The target was gamma-glutamylcyclotransferase from Biomphalaria.

Target sequence: MSTLYFAYGSNMSLGRMRQFIPQANPIGPGQLLDHSLGFTTPLDEEFRRQWGGAPANVYRKQGQSVWGVVYDVAETQFSVMDKLEQGYQRVLLPVLVNEVVEEMWLYKLFEERFEDREQAVPKPGRQYMRLLIEGARQHALPREYIEFLGAIETEGNADLGDFHQSQHT

Starting minibinder sequence: MITNEEKREFFAEYMPQILKVVEDSEPEDMDEDFQEFLEENFDDFSPENQEVAEAILEELESGEFDLARFLYIYFKVI

Folding the sequences together gives this model.
Amino acid sequence: MSTLYFAYGSNMSLGRMRQFIPQANPIGPGQLLDHSLGFTTPLDEEFRRQWGGAPANVYRKQGQSVWGVVYDVAETQFSVMDKLEQGYQRVLLPVLVNEVVEEMWLYKLFEERFEDREQAVPKPGRQYMRLLIEGARQHALPREYIEFLGAIETEGNADLGDFHQSQHT
Amino acid sequence: MITNEEKREFFAEYMPQILKVVEDSEPEDMDEDFQEFLEENFDDFSPENQEVAEAILEELESGEFDLARFLYIYFKVI
Repeated sequence: MSTLYFAYGSNMSLGRMRQFIPQANPIGPGQLLDHSLGFTTPLDEEFRRQWGGAPANVYRKQGQSVWGVVYDVAETQFSVMDKLEQGYQRVLLPVLVNEVVEEMWLYKLFEERFEDREQAVPKPGRQYMRLLIEGARQHALPREYIEFLGAIETEGNADLGDFHQSQHT
Repeated sequence: MITNEEKREFFAEYMPQILKVVEDSEPEDMDEDFQEFLEENFDDFSPENQEVAEAILEELESGEFDLARFLYIYFKVI
């Protein structure tokens, strides 16, 4: 049995999404109303030091939208996805797709926005952000949203040379 | 020394099989089952991929590698 999944992060890229879920079938662009796109901290301080970059999240924010890609996926794929979305919860939320509001699955962290805590907003990695922009273009998300993504400040990945800190110091 | 980029490329190549390991494993068994996947398929890997697999196997044995944690990084950070 199939169901709908809303991707607002790297899974907007079809190539990346099909590495994760080979049977993924894109339906088209979707709009998550009354949410804003943001970035959250890595799981812990050791991850932050080793990897840099921050994963995407969505936060309730009246009057703002997060654009993404709606996929039709097999329900059995969520058992794998749930294991890999550490800390994120799978939730059913209304998404506007093809001029119709459909309830569909997405992953989010339930946390206060960093701006509301007067904390610096974590930045995504350059490679990660390229995947979001690639996906946004592939699926013809609004030009203004693609421009918004392109204006997000990024940081380089801290260390892609080793899962632990590099032995070259 | 095997870089994280080389590990990423290895994972990109074998992602369907690795995700099958994840699907079939209880969370507490995931690293052991991944170790078995690497060992059982070792001779089928290219020489370059054998070097990556050896490094990962060594890290699994020492407790320095965590499959679920690396996949989180793969899909959500890099």

All structures and binding outcomes here were computed, with no experimental measurements behind them.

Introducing Y74P into the starting binder, the first baseline, lowered predicted binding. In helix 4, Y74 had hydrogen-bonded to target Q19 and, through its backbone, to target R16. The mutant could not be placed reliably on the target. Proline lacks both the tyrosine hydroxyl and a backbone NH, so it may have removed a contact and distorted the helix.

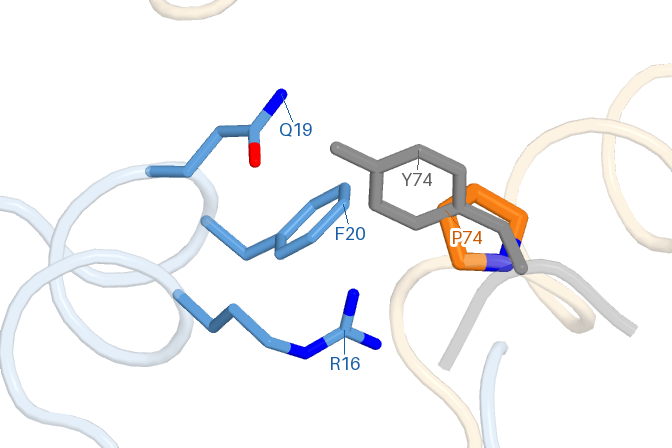
Y74P is shown with target R16, Q19 and F20, with the old side chain gray, the new one orange and target residues blue. These views use one predicted model apiece and draw its polar contacts as dashes; the text counts only contacts that most of the models share.

On the next prediction, E51A made binding essentially no different. Neither glutamate nor alanine at this helix 3 position kept a steady hold on the target, which probably explained the tolerance. The baseline was retained.

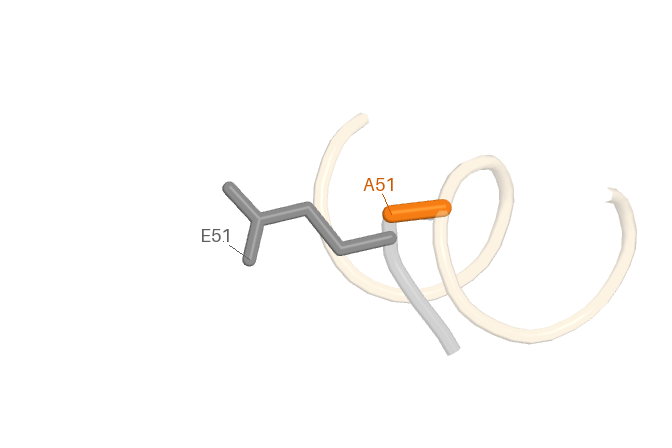
E51A is shown, with no target residue near enough to be drawn.

Following R69K, the modelled complex showed about the same binding. In helix 4, R69 had formed a salt bridge with target D44 and rested against target F47. Lysine kept only the F47 contact, suggesting that the bridge contributed little in this pose. The mutation was not kept.

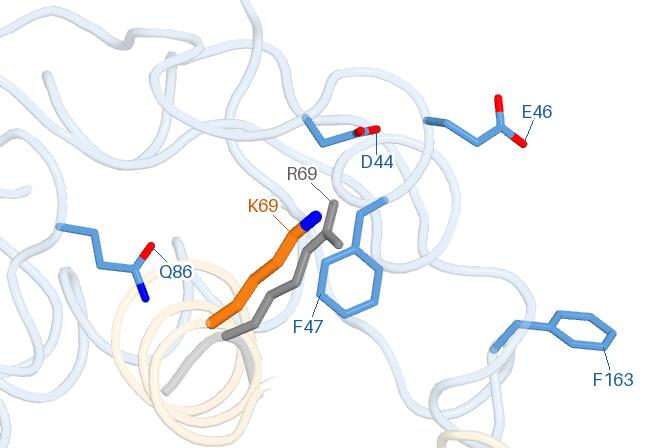
R69K is shown with target D44, E46, F47 and Q86.

Put simply, F75I left the binder predicted to stick much as before, and it was not adopted. Isoleucine in this helix 4 position preserved the backbone hydrogen bond to target S10 and the packing against target F20 and L84, but lost contact with target R16. New hydrophobic contacts, including binder M15 and Y74 against target F20, may have compensated.

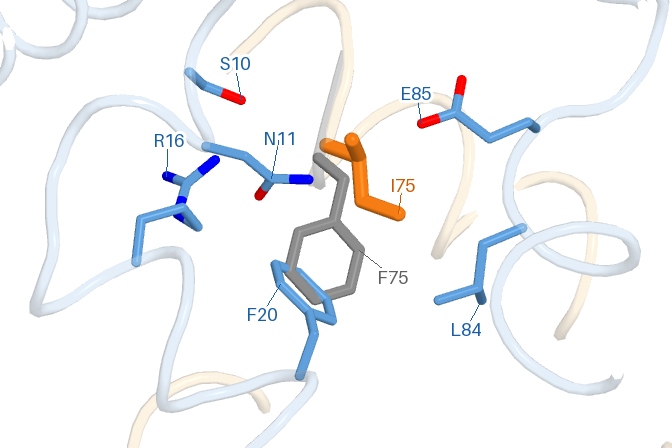
F75I is shown with target S10, R16, F20 and L84.

The predicted outcome of K76Q was a far more stable complex, and this mutant became the baseline. In the binder's terminal loop, K76 had lain against target P55, E85 and Y88, forming a salt bridge with E85. With glutamine the pose shifted. Q76 hydrogen-bonded to target R16 and the backbone of target W51, packed against target W51 and Y128, and bonded through its own backbone to target S10, a partner that binder F75 lost. A neutral amide can both donate and accept hydrogen bonds, which probably suited a site beside arginine better than a positive charge would.

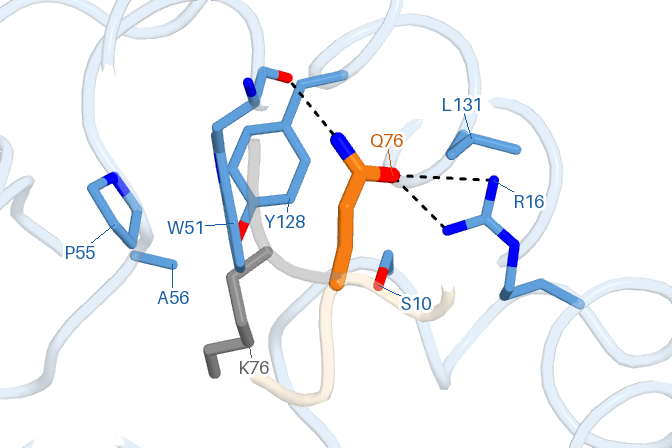
K76Q is shown with target S10, R16, W51, P55 and Y128.

Introducing R69K into this new baseline left predicted binding about the same, and arginine stayed. This time lysine preserved the salt bridge to target D44 and added contacts with target F47 and Q86. Either positive side chain appeared adequate.

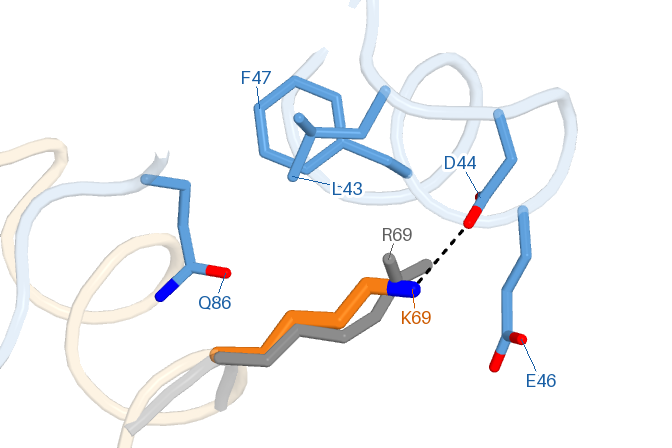
R69K is shown with target L43, D44, F47 and Q86.

By prediction, M30D made binding far weaker, and it was discarded. M30 had reached from helix 2 to pack against target K83, whereas aspartate made no lasting target contact. The backbone hydrogen bond from binder E23 to that lysine also disappeared. Although an opposite charge might seem attractive, the lysine's hydrocarbon stem was apparently better served by a long nonpolar neighbour.

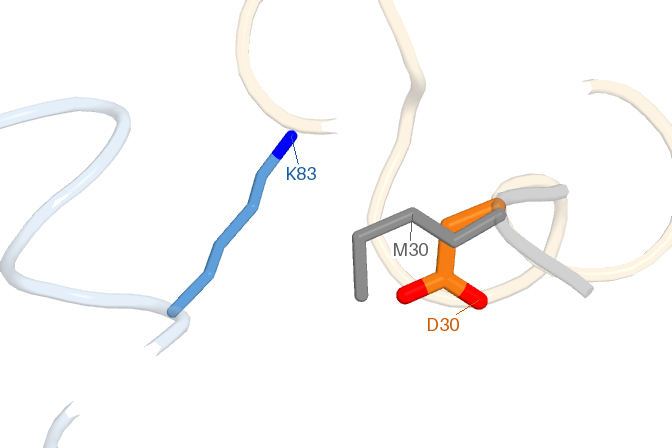
M30D is shown with target K83.

Following S25Q, the complex showed severely impaired binding in the model, so serine was kept. S25, in the loop after helix 1, had made a backbone hydrogen bond to target K83. The mutant gave no dependable pose from which to read a cause, though a small serine may have helped shape this loop.

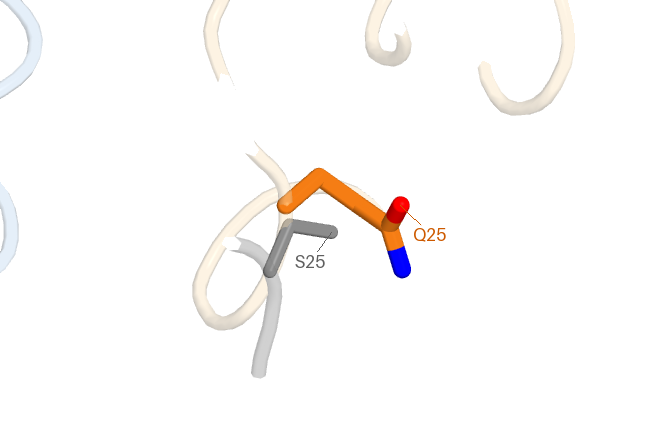
S25Q is shown, with no target residue within drawing distance.

In short, A68Q was predicted to make the binder stick far less tightly, and it was rejected. A68 in helix 4 had only grazed target K83, L84 and Q86. Glutamine gained a backbone hydrogen bond to Q86, but the pose shifted and binder Y72 lost its packing against target W51, L84 and E85. The larger side chain probably did not fit where the helix approached the target.

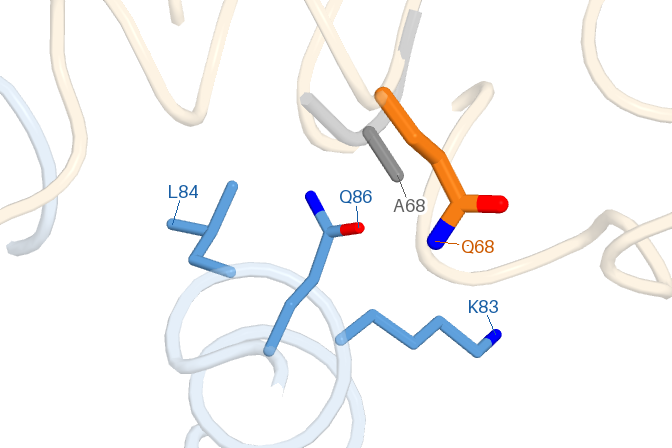
A68Q is shown with target K83, L84 and Q86.

The computed outcome of L71V was a less stable complex, and leucine remained. L71 in helix 4 had packed against target L84; valine touched both L84 and target F20. Elsewhere, however, binder Y72, I73 and I78 parted from target L84, W51 and Y8, respectively. The shorter, beta-branched valine, less suited to helices, may have altered how this segment sat.

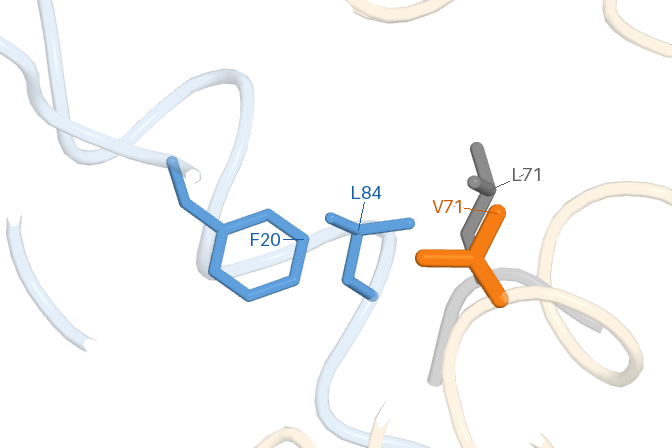
L71V is shown with target F20 and L84.

Introducing Y74F lowered predicted binding, and it was dropped. In this baseline Y74 only brushed target R16, and phenylalanine had no steady target contact. Binder Y72 lost target L84, and binder I73 lost target W51. Both replacements at position 74 removed the hydroxyl, hinting that it mattered, but so faint a contact did not fully explain the result.

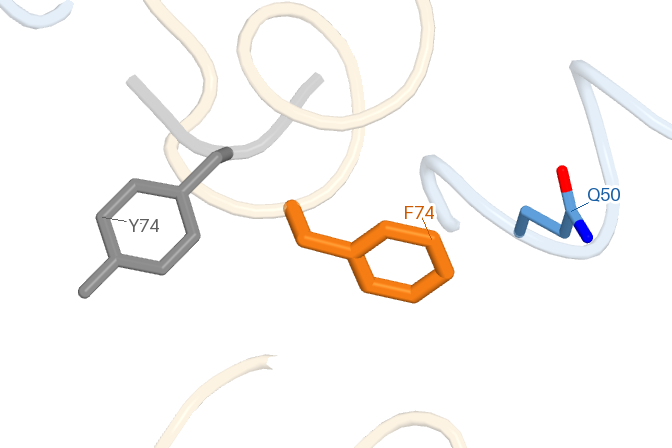
Y74F is shown with target Q50.

According to the prediction, V77L made binding stronger, and it joined K76Q in the baseline. In the terminal loop, V77 had touched target M81 and made a backbone hydrogen bond to target N11. Leucine instead settled against target F20 and L84, while binder V22 and E23 gained packing against target L84 and V80, respectively. Its extra reach probably let it join the hydrophobic patch already engaged by helices 1 and 4.

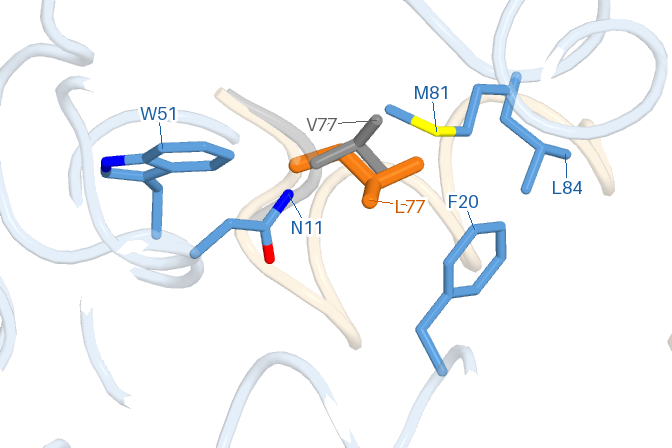
V77L is shown with target N11, F20, M81 and L84.

Following I78W, the modelled complex showed greatly impaired binding, and the baseline stood. The terminal I78 had nestled among target Y8, Y88 and Y107, with its backbone hydrogen-bonded to target S10 and Y128. In a shifted pose, tryptophan lay against target W51 and L160 and made a backbone hydrogen bond to target R16. The indole was probably too bulky for the tyrosine-lined pocket.

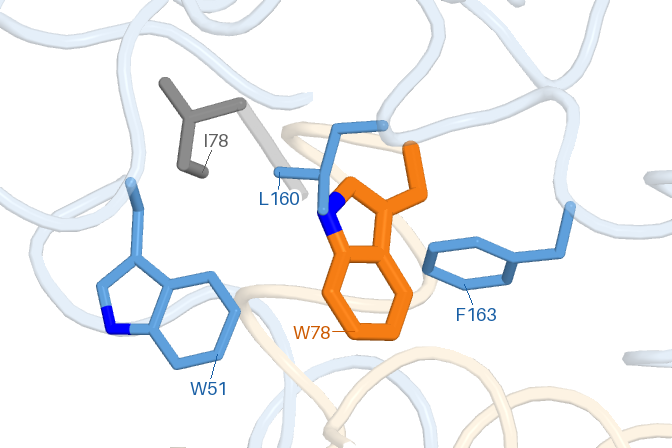
I78W is shown with target W51, L160 and F163, with the old binder laid onto the new pose.

Put simply, Q76N made the binder stick less tightly in the prediction, so glutamine stayed. Asparagine still packed against target W51 and Y128, and its backbone bonded to target S10 and R16. It lacked glutamine's side-chain hydrogen bonds to target R16, Q127 and the W51 backbone. The same amide, on a chain one methylene shorter, apparently could not reach these partners.

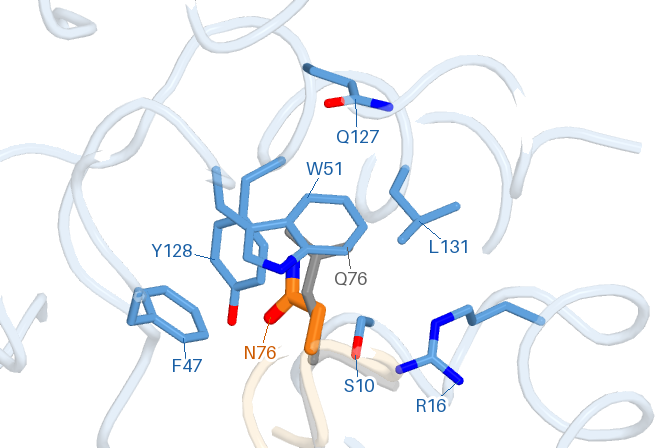
Q76N is shown with target S10, R16, W51, Q127 and Y128.

The predicted outcome of N4V was a complex of about unchanged stability, and it was not carried forward. N4 in helix 1 had scarcely reached target Q50, whereas valine packed against it. This contact seemed too peripheral to matter.

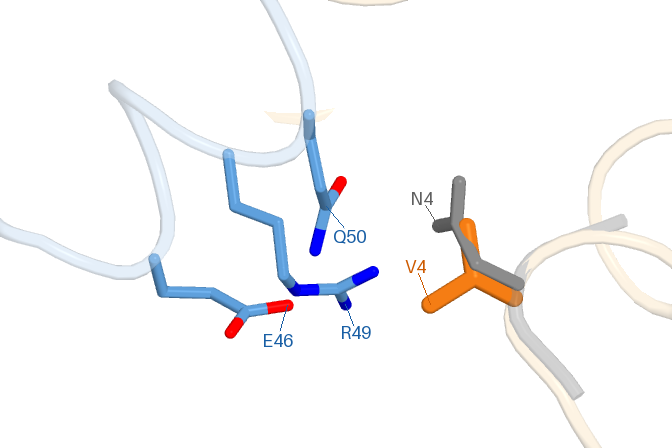
N4V is shown with target E46, R49 and Q50.

Introducing L71Q sharply lowered predicted binding, and it was rejected. Glutamine still touched target L84, as leucine had, but binder Y72 lost target W51 and E85, and binder I73 lost target F47. Burying an amide against a nonpolar surface was probably costly. Together with L71V, this suggested that both the shape and the hydrophobicity of leucine mattered.

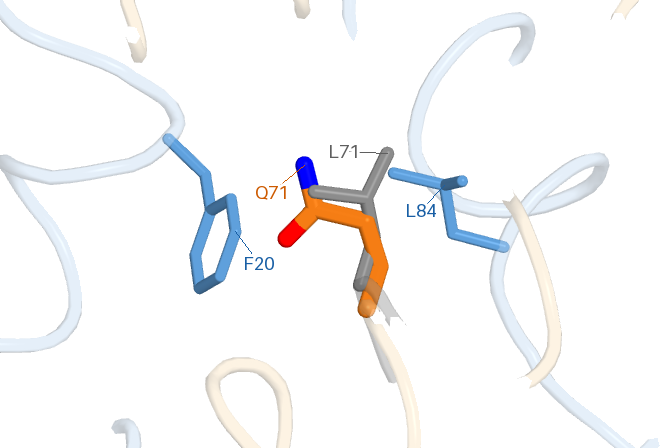
L71Q is shown with target F20 and L84.

As modelled, A68W made binding far weaker, and alanine was retained. In this baseline A68 packed against target L84. Tryptophan met target K83 and Q86 instead, while binder V22 lost target L84 and binder Y72 lost target W51 and E85. As with glutamine at this position, added bulk appeared to disrupt the neighbouring contacts.

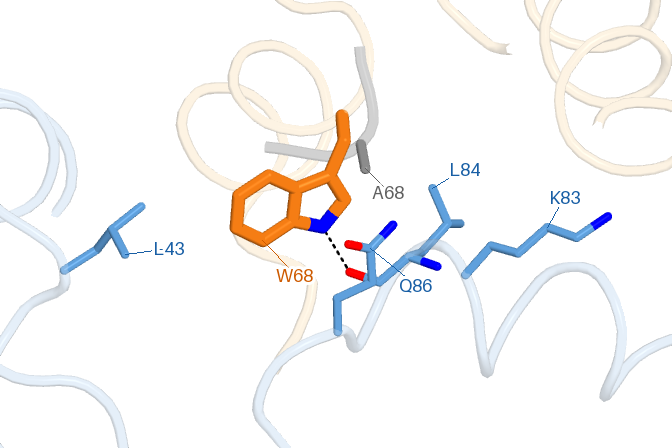
A68W is shown with target L43, K83, L84 and Q86.

The best design overall was K76Q/V77L, which had a confidently modelled interface and was predicted to bind far better than the starting binder.

Final sequence: MITNEEKREFFAEYMPQILKVVEDSEPEDMDEDFQEFLEENFDDFSPENQEVAEAILEELESGEFDLARFLYIYFQLI

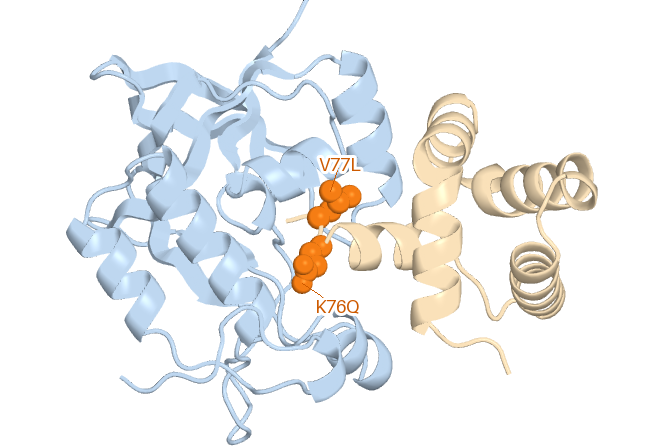
The whole final complex is shown with the target pale blue, the binder pale orange and the side chains changed by K76Q/V77L as orange spheres.

For this target, the predictions favoured a closely fitted terminal loop on the binder. Position 76 did best with glutamine, neutral and long enough to hydrogen-bond to target R16, Q127 and the W51 backbone. Leucine at 77 reached target F20 and L84, and isoleucine at 78 fitted among target Y8, Y88 and Y107. In helix 4, they favoured a small alanine at 68, leucine at 71 and tyrosine at 74, with binder Y72 and I73 covering the region around target F47 and W51. Beside target K83, they favoured keeping binder S25 and M30.

Binder positions 4, 51, 69 and 75 tolerated the mutations tried, without predicted gain. The changes to avoid were added bulk at 68 or 78, valine or a polar residue at 71, proline or phenylalanine at 74, lysine or a shorter amide at 76, glutamine at 25 and aspartate at 30.